# Editing an antibody against a Dactylosporangium recombinase domain

The starting design is an antibody Fv, a pair of heavy-chain and light-chain variable domains, set against a resolvase/invertase-type recombinase catalytic domain-containing protein from Dactylosporangium. All structures and outcomes here are computed predictions that no experiment has checked.

Target: MDANLPPLRAVIYLRQMTHVAECAAHADRHGYDTVDTVHDPDGVLLQELLNRAMLGELDVIVTWDYAGLPHNTVPRVELVEQSR

Starting design: VH: DVQLQESGPSLVKPSQTLSLTCSVTGDSVTRVLWSWIRKFPGNRLEYMGYVNWDGGTFYNPSLKSRISITRDTSKNQYYLDLNSVTTEDTATYYCANKAFAYWGQGTLVTVSA VL: DIVLTQSPATLSVTPGNSVSLSCRASQSVSSLLHWYQQKSHESPRLLIKAASTLESGIPSRFSGSGSGTDFTLSINSVETEDFGMYFCQQLSSLPFTFGGGTKLEIK

A model of the two together, with the target as the first chain:
Amino acid sequence: MDANLPPLRAVIYLRQMTHVAECAAHADRHGYDTVDTVHDPDGVLLQELLNRAMLGELDVIVTWDYAGLPHNTVPRVELVEQSR
Amino acid sequence: DVQLQESGPSLVKPSQTLSLTCSVTGDSVTRVLWSWIRKFPGNRLEYMGYVNWDGGTFYNPSLKSRISITRDTSKNQYYLDLNSVTTEDTATYYCANKAFAYWGQGTLVTVSA
Amino acid sequence: DIVLTQSPATLSVTPGNSVSLSCRASQSVSSLLHWYQQKSHESPRLLIKAASTLESGIPSRFSGSGSGTDFTLSINSVETEDFGMYFCQQLSSLPFTFGGGTKLEIK
């Protein structure tokens, strides 16, 4: 971890809250500053979240397995299920 | 503040490889993705590609397999290699950060015999 | 690739008047559209993020609106330093294409 830079700001995004603890643990392992946890079962908050990332209000989106978030996009997305 | 600066040759001969360096200060090439963009004569901008936080890349299909973007994390630099250049590759080349809020000053590369 | 069509290509304006520049996308980009100013021999300067959010340090006479396919950059009371090229860029799908630009020039 680069000690001269602030921690990356993370938002945990979940359609279901089943794995929120695993996502939080992932963020802690990577030294992220988790600034929000978004529960979005209907998917209506997703576009606002992507816009917040483009605006620089967050650096990484952490989710369990939600395949609707593209991997390796301009918003950094990490799928915890795949990284275990 | 983030600063980016392009460096490399201003003249390249046809069929050679155009190689540029972007030097980054104020952020790390391992934190987010970092882009290359070029501007042709006539004010047309083209997104060329990126290297992301884990070394993954995207390359614009318009460049086919001629492009390579790499990084050196110890120097906090990332690079553009464009092989088999022609005069149509004459452009001003820019590096830019993920949010496109910070751009280098641009470097004009002329491809000429 | 998503095509961004900017209009008009050239816009002549007397300082003090207001103008609007159009950017139209060939398919929806939601709000993932940036606006840039580029003056001669300079790098692009980000003006508006995500269709409508003013970048830090940009004068409030600049504003952006639109979503989906139709976007507008507005400049209220144009100043002499505003003349130059304006570009839109979509960030919805790779490659992140740019519009062809609008030249804003003194009338």

Residues are numbered sequentially along each chain, not by an antibody scheme.

The heavy chain meets the target's loops. Its Arg31 lies against target Leu5 and Leu8, hydrogen-bonds to the backbone of target Pro6, and uses its own backbone to bond with target Arg76. Heavy-chain Leu33 rests on target Val74, heavy-chain Trp53 rests on target Arg76, and heavy-chain Tyr50 hydrogen-bonds to the backbone of target Asn72. The light chain meets a helix, with its Ala50 against target Leu55 and its Leu91 against target Met54.

Each trial edits the best design so far, called the template, and is compared with it.

## Trial 1: Heavy-chain Asp27 to Glu

For the heavy-chain Asp27 to Glu variant, predicted binding is about the same. This CDR-H1 residue only grazes target Leu5, before and after. Glutamate keeps the charge and adds a little length, which seems to matter little at so marginal a contact. The template is unchanged.

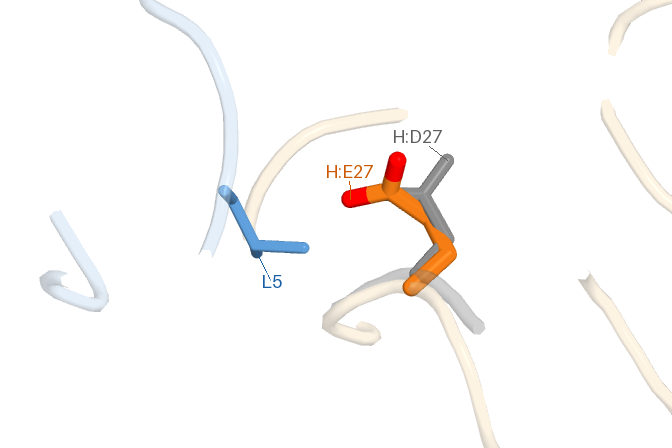
Heavy-chain Asp27 to Glu, with the old side chain in gray, the new one in orange and target Leu5 in blue. Dashes in these pictures mark polar contacts in a single prediction; a bond that most other predictions lack is treated as absent in the text.

## Trial 2: Heavy-chain Arg31 to Asp

Here heavy-chain Arg31 to Asp is evaluated, and the result is a far looser predicted binder. From CDR-H1, arginine links target Leu5, Pro6, Leu8 and Arg76; with aspartate, the model cannot place the binder reliably. A short acidic side chain probably replaces neither arginine's long nonpolar stem nor its hydrogen-bond donors. The arginine stays.

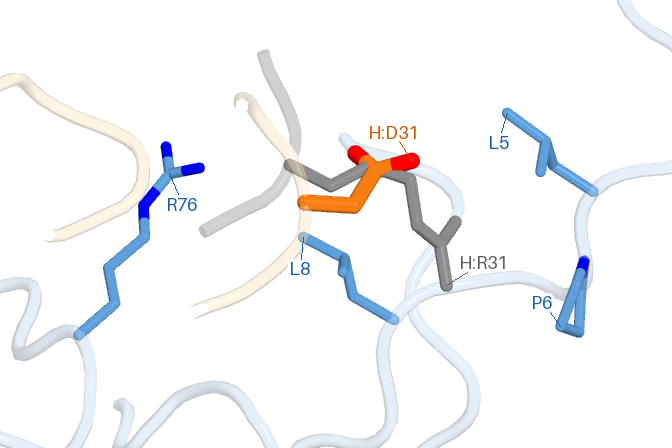
Heavy-chain Arg31 to Asp, with target Leu5, Pro6, Leu8 and Arg76.

## Trial 3: Heavy-chain Lys98 to Gly, light-chain Thr53 to Phe

Computationally, the binder carrying heavy-chain Lys98 to Gly and light-chain Thr53 to Phe binds less favorably than the template. The lysine, in CDR-H3, brushes target Ala53, Leu58, Asp59 and Val74, while the threonine, in CDR-L2, makes no consistent contact. The variant's placement is uncertain. Removing a positive charge near target Asp59 may hurt, but either edit could be responsible, and neither is kept.

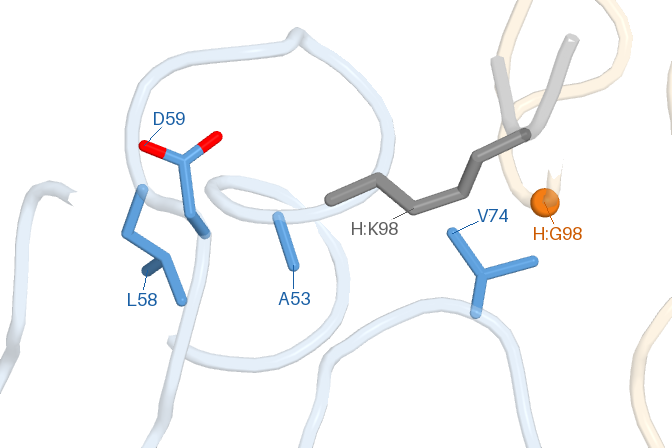
Heavy-chain Lys98 to Gly, with target Ala53, Leu58, Asp59 and Val74.

## Trial 4: Light-chain Leu32 to Tyr

Carrying light-chain Leu32 to Tyr, the binder is expected to attach less firmly. The CDR-L1 leucine just reaches Asn51 on the target helix, and the tyrosine variant settles into no dependable arrangement. The larger ring may be hard to fit beside the helix. Leucine is retained.

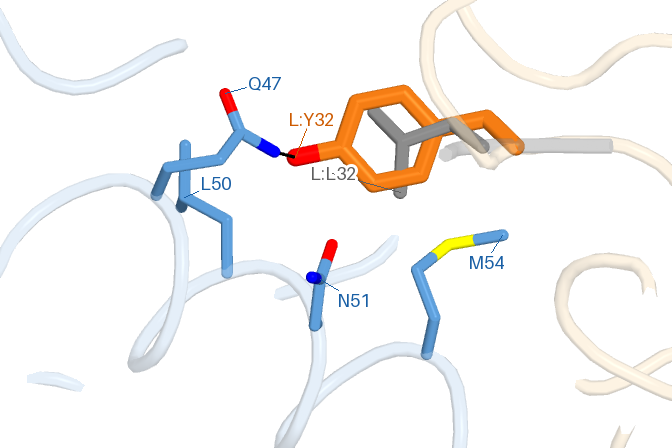
Light-chain Leu32 to Tyr, with target Gln47, Leu50, Asn51 and Met54.

## Trial 5: Heavy-chain Thr30 to Ser and Leu33 to Tyr

Once heavy-chain Thr30 to Ser and Leu33 to Tyr are made, the modelled interaction is roughly preserved. Both sit in CDR-H1. Serine skims target Arg76 as threonine does, and tyrosine takes over leucine's contact with target Val74. There appears to be room for an aromatic ring against that nonpolar side chain, but the template stays as it is.

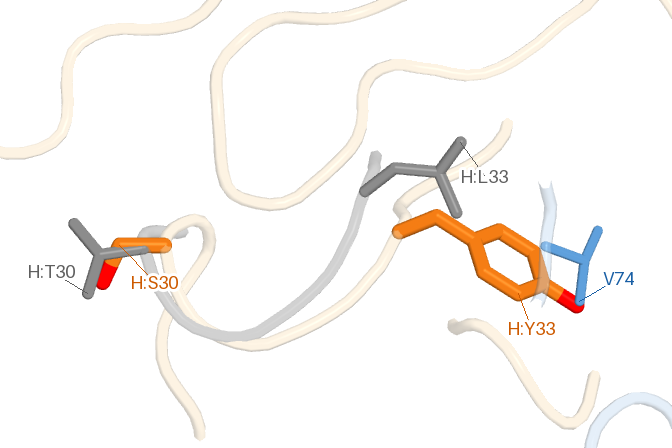
Heavy-chain Leu33 to Tyr and Thr30 to Ser, with target Val74.

## Trial 6: Light-chain Ala50 to Ser and Leu91 to Ala

With light-chain Ala50 to Ser and Leu91 to Ala, affinity is predicted to decrease. In the template, the CDR-L2 alanine meets target Leu55 and the CDR-L3 leucine meets target Met54; the variant's contacts cannot be read with confidence. Adding a hydroxyl beside a nonpolar helix surface could be costly, as could trimming a side chain that covers it. Both edits are dropped.

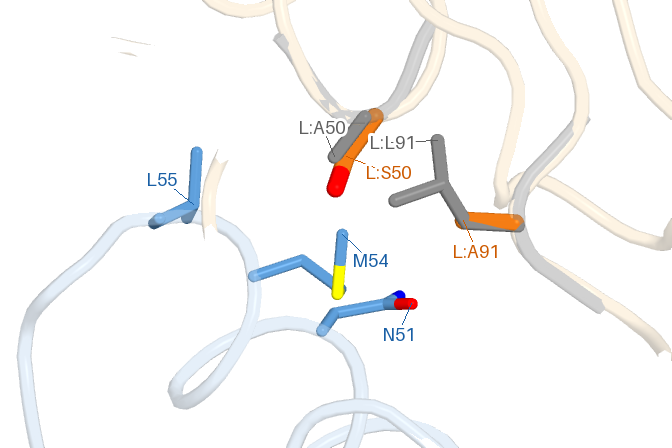
Light-chain Ala50 to Ser and Leu91 to Ala, with target Asn51, Met54 and Leu55.

## Trial 7: Heavy-chain Leu33 to Tyr, light-chain Ala50 to Gly

For the variant with heavy-chain Leu33 to Tyr and light-chain Ala50 to Gly, predicted binding is far better. Tyrosine again rests on target Val74, while glycine keeps only a faint contact with target Leu55. Elsewhere, heavy-chain Lys98 gains a hydrogen bond to the backbone of target Leu58, though it also comes near the like charge of target Arg9.

The same tyrosine brings no gain in trial 5, which points to the glycine or to the combination. Losing a methyl group may let the binder seat itself better against the helix. Both edits enter the template.

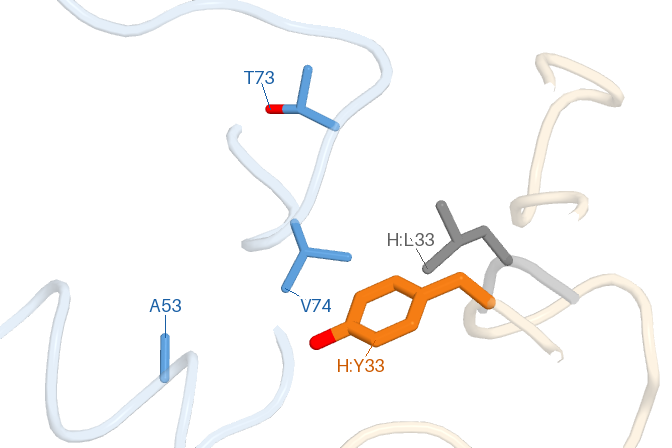
Heavy-chain Leu33 to Tyr, with target Ala53, Thr73 and Val74.

## Trial 8: Heavy-chain Phe58 to Tyr, light-chain Gly50 to Ala

Under evaluation are heavy-chain Phe58 to Tyr and light-chain Gly50 to Ala, and they give a far looser predicted binder. Neither ring at heavy-chain position 58, in CDR-H2, steadily engages the target. The restored alanine presses on target Leu55 again, and heavy-chain Lys98 loses its bond to target Leu58. This supports the idea that the methyl group gets in the way, although the accompanying edit prevents a clean test. Neither edit is kept.

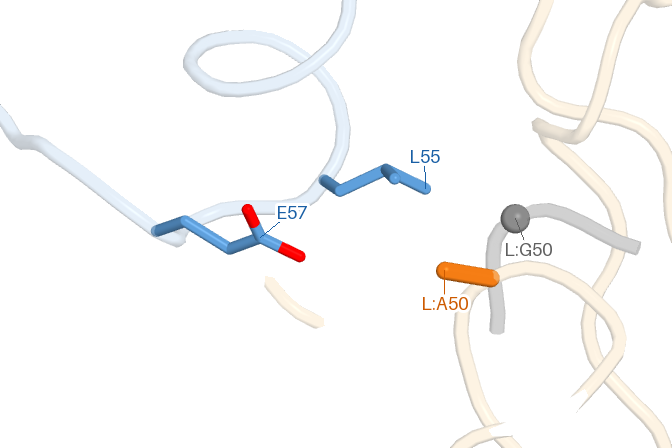
Light-chain Gly50 to Ala, with target Leu55 and Glu57.

## Trial 9: Heavy-chain Lys98 to Pro, light-chain Leu32 to Ile

In the model, the binder carrying heavy-chain Lys98 to Pro and light-chain Leu32 to Ile binds far less favorably. The template's lysine forms a salt bridge with target Asp59 and bonds to the backbone of target Leu58; proline makes no lasting contact. The leucine now lies against target Asn51, Met54 and Leu55, and isoleucine, which branches nearer the backbone, loses Met54. Either loss could outweigh any relief from removing the charge near target Arg9. The template stands.

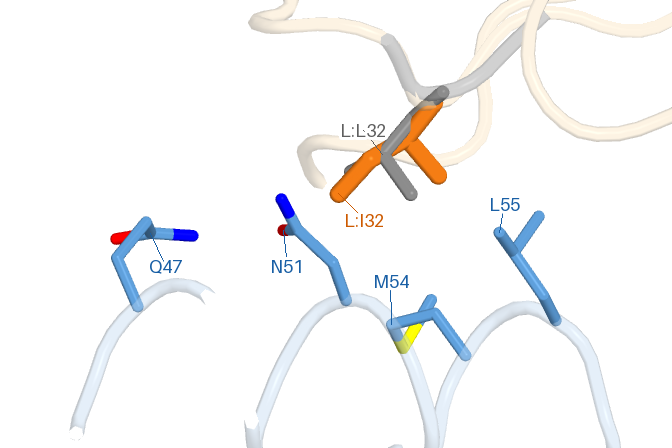
Light-chain Leu32 to Ile, with target Gln47, Asn51, Met54 and Leu55.

## Trial 10: Heavy-chain Arg31 to Val and Gly56 to Leu

Carrying heavy-chain Arg31 to Val and Gly56 to Leu, the binder is expected to attach far less firmly. The arginine's contacts around target Leu5, Pro6 and Leu8 give way to an uncertain placement. Valine is short and cannot hydrogen-bond through its side chain, so the explanation from trial 2 may apply. The CDR-H2 glycine has no regular target contact, but replacing it might strain its loop. Both edits are discarded.

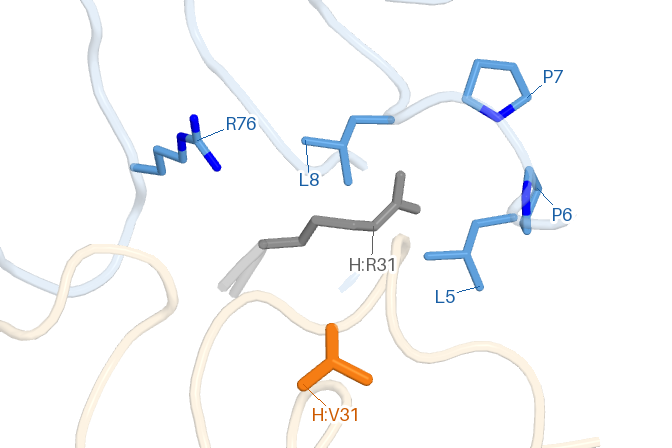
Heavy-chain Arg31 to Val, with the variant laid onto the template's pose beside target Leu5, Pro6, Pro7, Leu8 and Arg76.

## Trial 11: Light-chain Phe96 to Tyr

Once light-chain Phe96 to Tyr is made, the predicted interaction is weakened. Either ring at this CDR-L3 position sits against target Met54, so the contacts do not explain the difference. The added hydroxyl may be poorly suited to nonpolar surroundings. Phenylalanine stays.

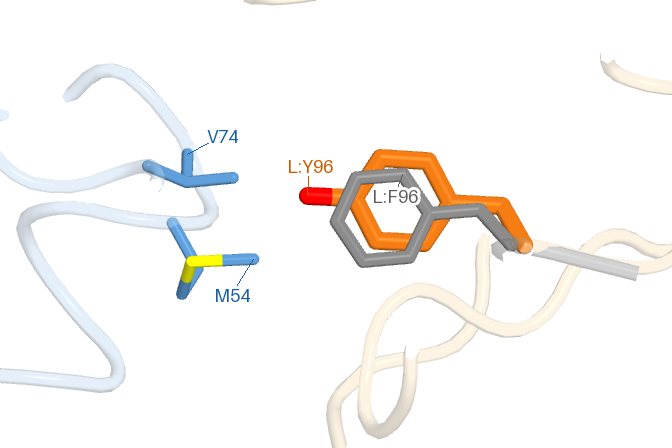
Light-chain Phe96 to Tyr, with target Met54 and Val74.

## Trial 12: Heavy-chain Arg31 to Ile and Ala99 to Gln

With heavy-chain Arg31 to Ile and Ala99 to Gln, computed affinity decreases. Isoleucine keeps target Leu8 and the backbone bond to target Arg76, but loses target Leu5 and Pro6. In CDR-H3, the alanine brushes target Leu55 and Gly56, whereas glutamine leans on Gly56. Heavy-chain Lys98 also loses its bond to target Leu58 and its proximity to target Arg9. Arginine's reach again looks useful, though the bulkier glutamine may share the blame. Neither edit is carried forward.

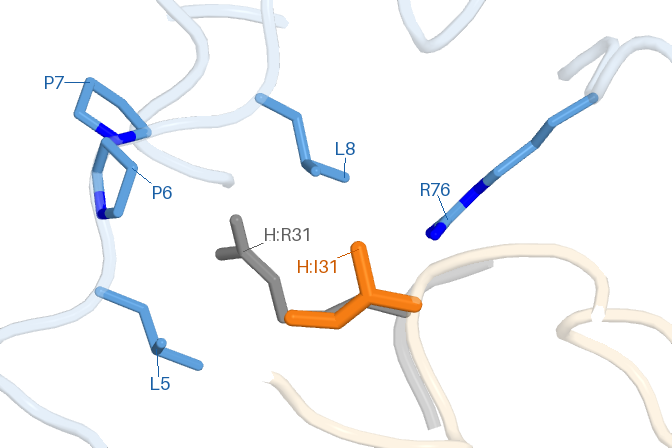
Heavy-chain Arg31 to Ile, with target Leu5, Pro6, Pro7, Leu8 and Arg76.

## Trial 13: Heavy-chain Val32 to His

For the heavy-chain Val32 to His variant, predicted binding is better. The CDR-H1 valine has no stable contact, while histidine reaches target Asp59 and lies against it. A polar ring plausibly suits this acidic neighbor. Heavy-chain Lys98 loses its hydrogen bond to target Leu58 here too, so a design can improve without that bond. The histidine joins the template.

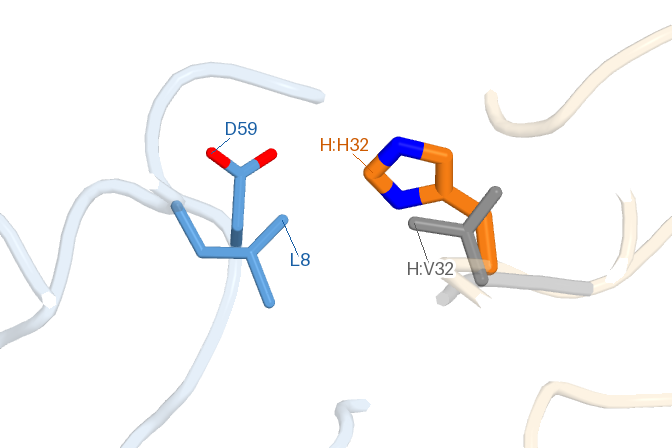
Heavy-chain Val32 to His, with target Leu8 and Asp59.

## Trial 14: Heavy-chain Asp27 to Gly, light-chain Leu32 to Ile

This trial evaluates heavy-chain Asp27 to Gly with light-chain Leu32 to Ile, and the result is a far looser binder in the model. Glycine grazes target Leu5 as aspartate does, and isoleucine meets target Asn51 and Leu55 as leucine does, leaving the drop unexplained. Isoleucine is suspect because it also features in trial 9, but it is paired with another edit both times. The template is unchanged.

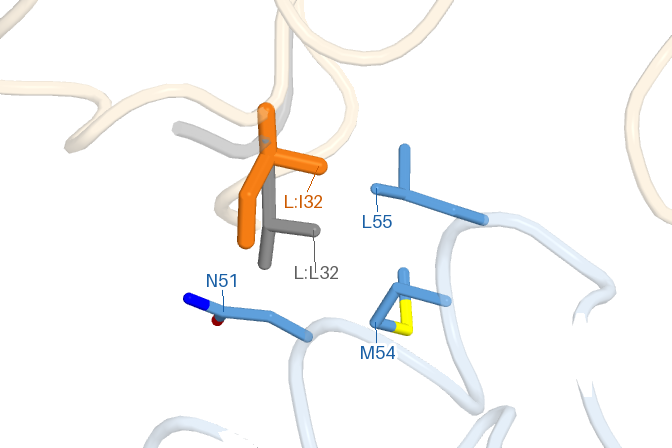
Light-chain Leu32 to Ile, with target Asn51, Met54 and Leu55.

## Trial 15: Heavy-chain Asp27 to Trp

Computationally, the binder carrying heavy-chain Asp27 to Trp binds less favorably. Aspartate hardly reaches target Leu5, while tryptophan lies across target Leu5 and Pro6, so added contact does not ensure improvement. Since glutamate is tolerated here and the glycine and tryptophan variants fare worse, an acidic side chain may help in a way the contacts do not show. Aspartate remains.

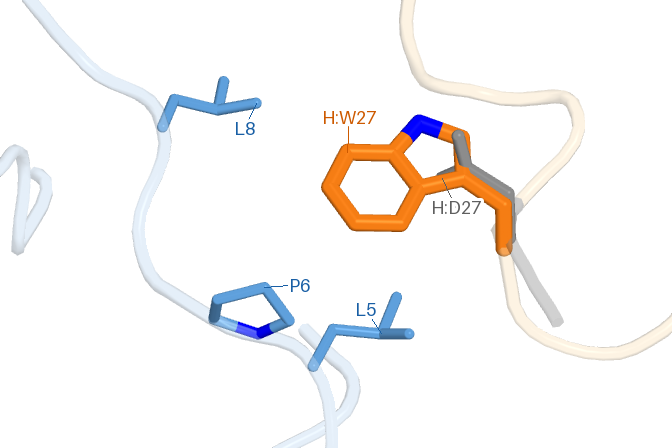
Heavy-chain Asp27 to Trp, with target Leu5, Pro6 and Leu8.

## Trial 16: Heavy-chain Gly26 to Tyr and Tyr33 to Trp

Carrying heavy-chain Gly26 to Tyr and Tyr33 to Trp, the binder is expected to attach more firmly. Position 26, in CDR-H1, only skims target Leu5 with either residue. At position 33, tryptophan keeps target Val74 and extends to target Met54, which light-chain Leu91 now meets again as well. The broader ring probably covers this nonpolar patch more fully, although the edits are not tested separately. Both enter the template.

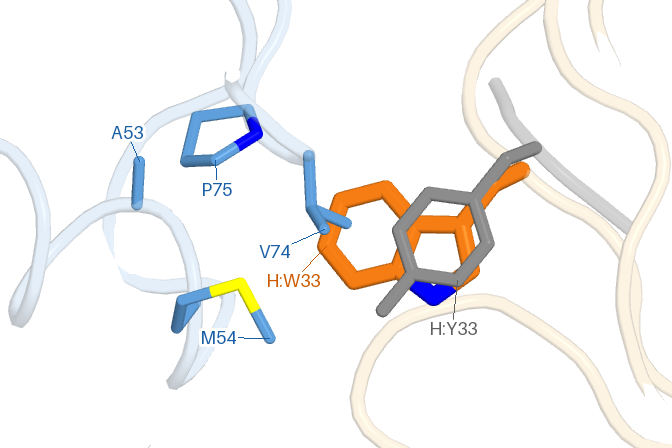
Heavy-chain Tyr33 to Trp, with target Ala53, Met54, Val74 and Pro75.

## Trial 17: Heavy-chain Tyr50 to Val, light-chain His34 to Phe

Once heavy-chain Tyr50 to Val and light-chain His34 to Phe are made, the modelled interaction is weakened. In CDR-H2, the tyrosine rests on target Val74, whereas valine meets target Thr73. In CDR-L1, phenylalanine turns histidine's slight contact with target Leu55 into a close one.

Heavy-chain Asn52 and Trp53 also gain contact with target Thr73, the asparagine hydrogen-bonding to its backbone. Meanwhile, heavy-chain His32 loses target Asp59 and light-chain Leu94 loses target Val74. The new contacts apparently do not repay those losses, and neither edit is kept.

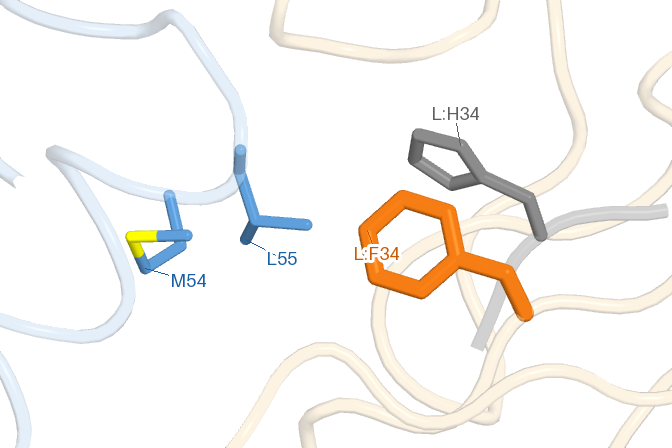
Light-chain His34 to Phe, with target Met54 and Leu55.

## The final design

The best design is the template from trial 16, which is predicted to bind far better than the start, with a confidently modelled interface. Its net edits are heavy-chain Gly26 to Tyr, Val32 to His and Leu33 to Trp, and light-chain Ala50 to Gly.

Final design: VH: DVQLQESGPSLVKPSQTLSLTCSVTYDSVTRHWWSWIRKFPGNRLEYMGYVNWDGGTFYNPSLKSRISITRDTSKNQYYLDLNSVTTEDTATYYCANKAFAYWGQGTLVTVSA VL: DIVLTQSPATLSVTPGNSVSLSCRASQSVSSLLHWYQQKSHESPRLLIKGASTLESGIPSRFSGSGSGTDFTLSINSVETEDFGMYFCQQLSSLPFTFGGGTKLEIK

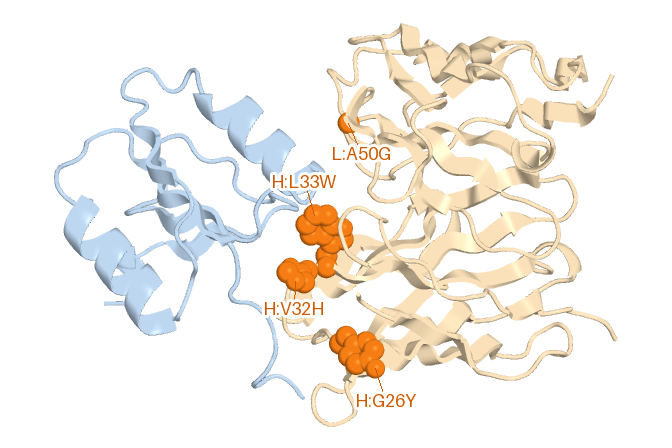
The whole final complex, with the target in pale blue, the binder in pale orange and the side chains that differ from the start as orange spheres.

## What this target wants from a binder

The predictions favor aromatic and aliphatic cover over target Met54 and Val74. Heavy-chain Trp33 and light-chain Phe96 span both, helped by light-chain Leu91 on Met54 and by heavy-chain Tyr50 and light-chain Leu94 on Val74. Nearby, heavy-chain Trp53 covers target Pro75 and Arg76.

Around that patch, they favor long or polar side chains. Heavy-chain Arg31 lies along target Leu5 and Leu8 while bonding to the backbone of Pro6. Target Asp59 takes a salt bridge from heavy-chain Lys98, despite the nearby target Arg9, and a ring contact from heavy-chain His32. Along the helix, fit appears to matter more than bulk: the favored light chain has glycine at position 50, Leu32 against target Asn51 and Leu55, and Ser30 hydrogen-bonded to target Asn51.

Single edits argue against aspartate at heavy-chain position 31, tryptophan at heavy-chain position 27, and tyrosine at light-chain position 32 or 96. Paired edits argue, less certainly, against replacing heavy-chain Lys98, shortening heavy-chain Arg31 or Tyr50, trimming light-chain Leu91, putting isoleucine at light-chain position 32, or restoring a side chain at light-chain position 50.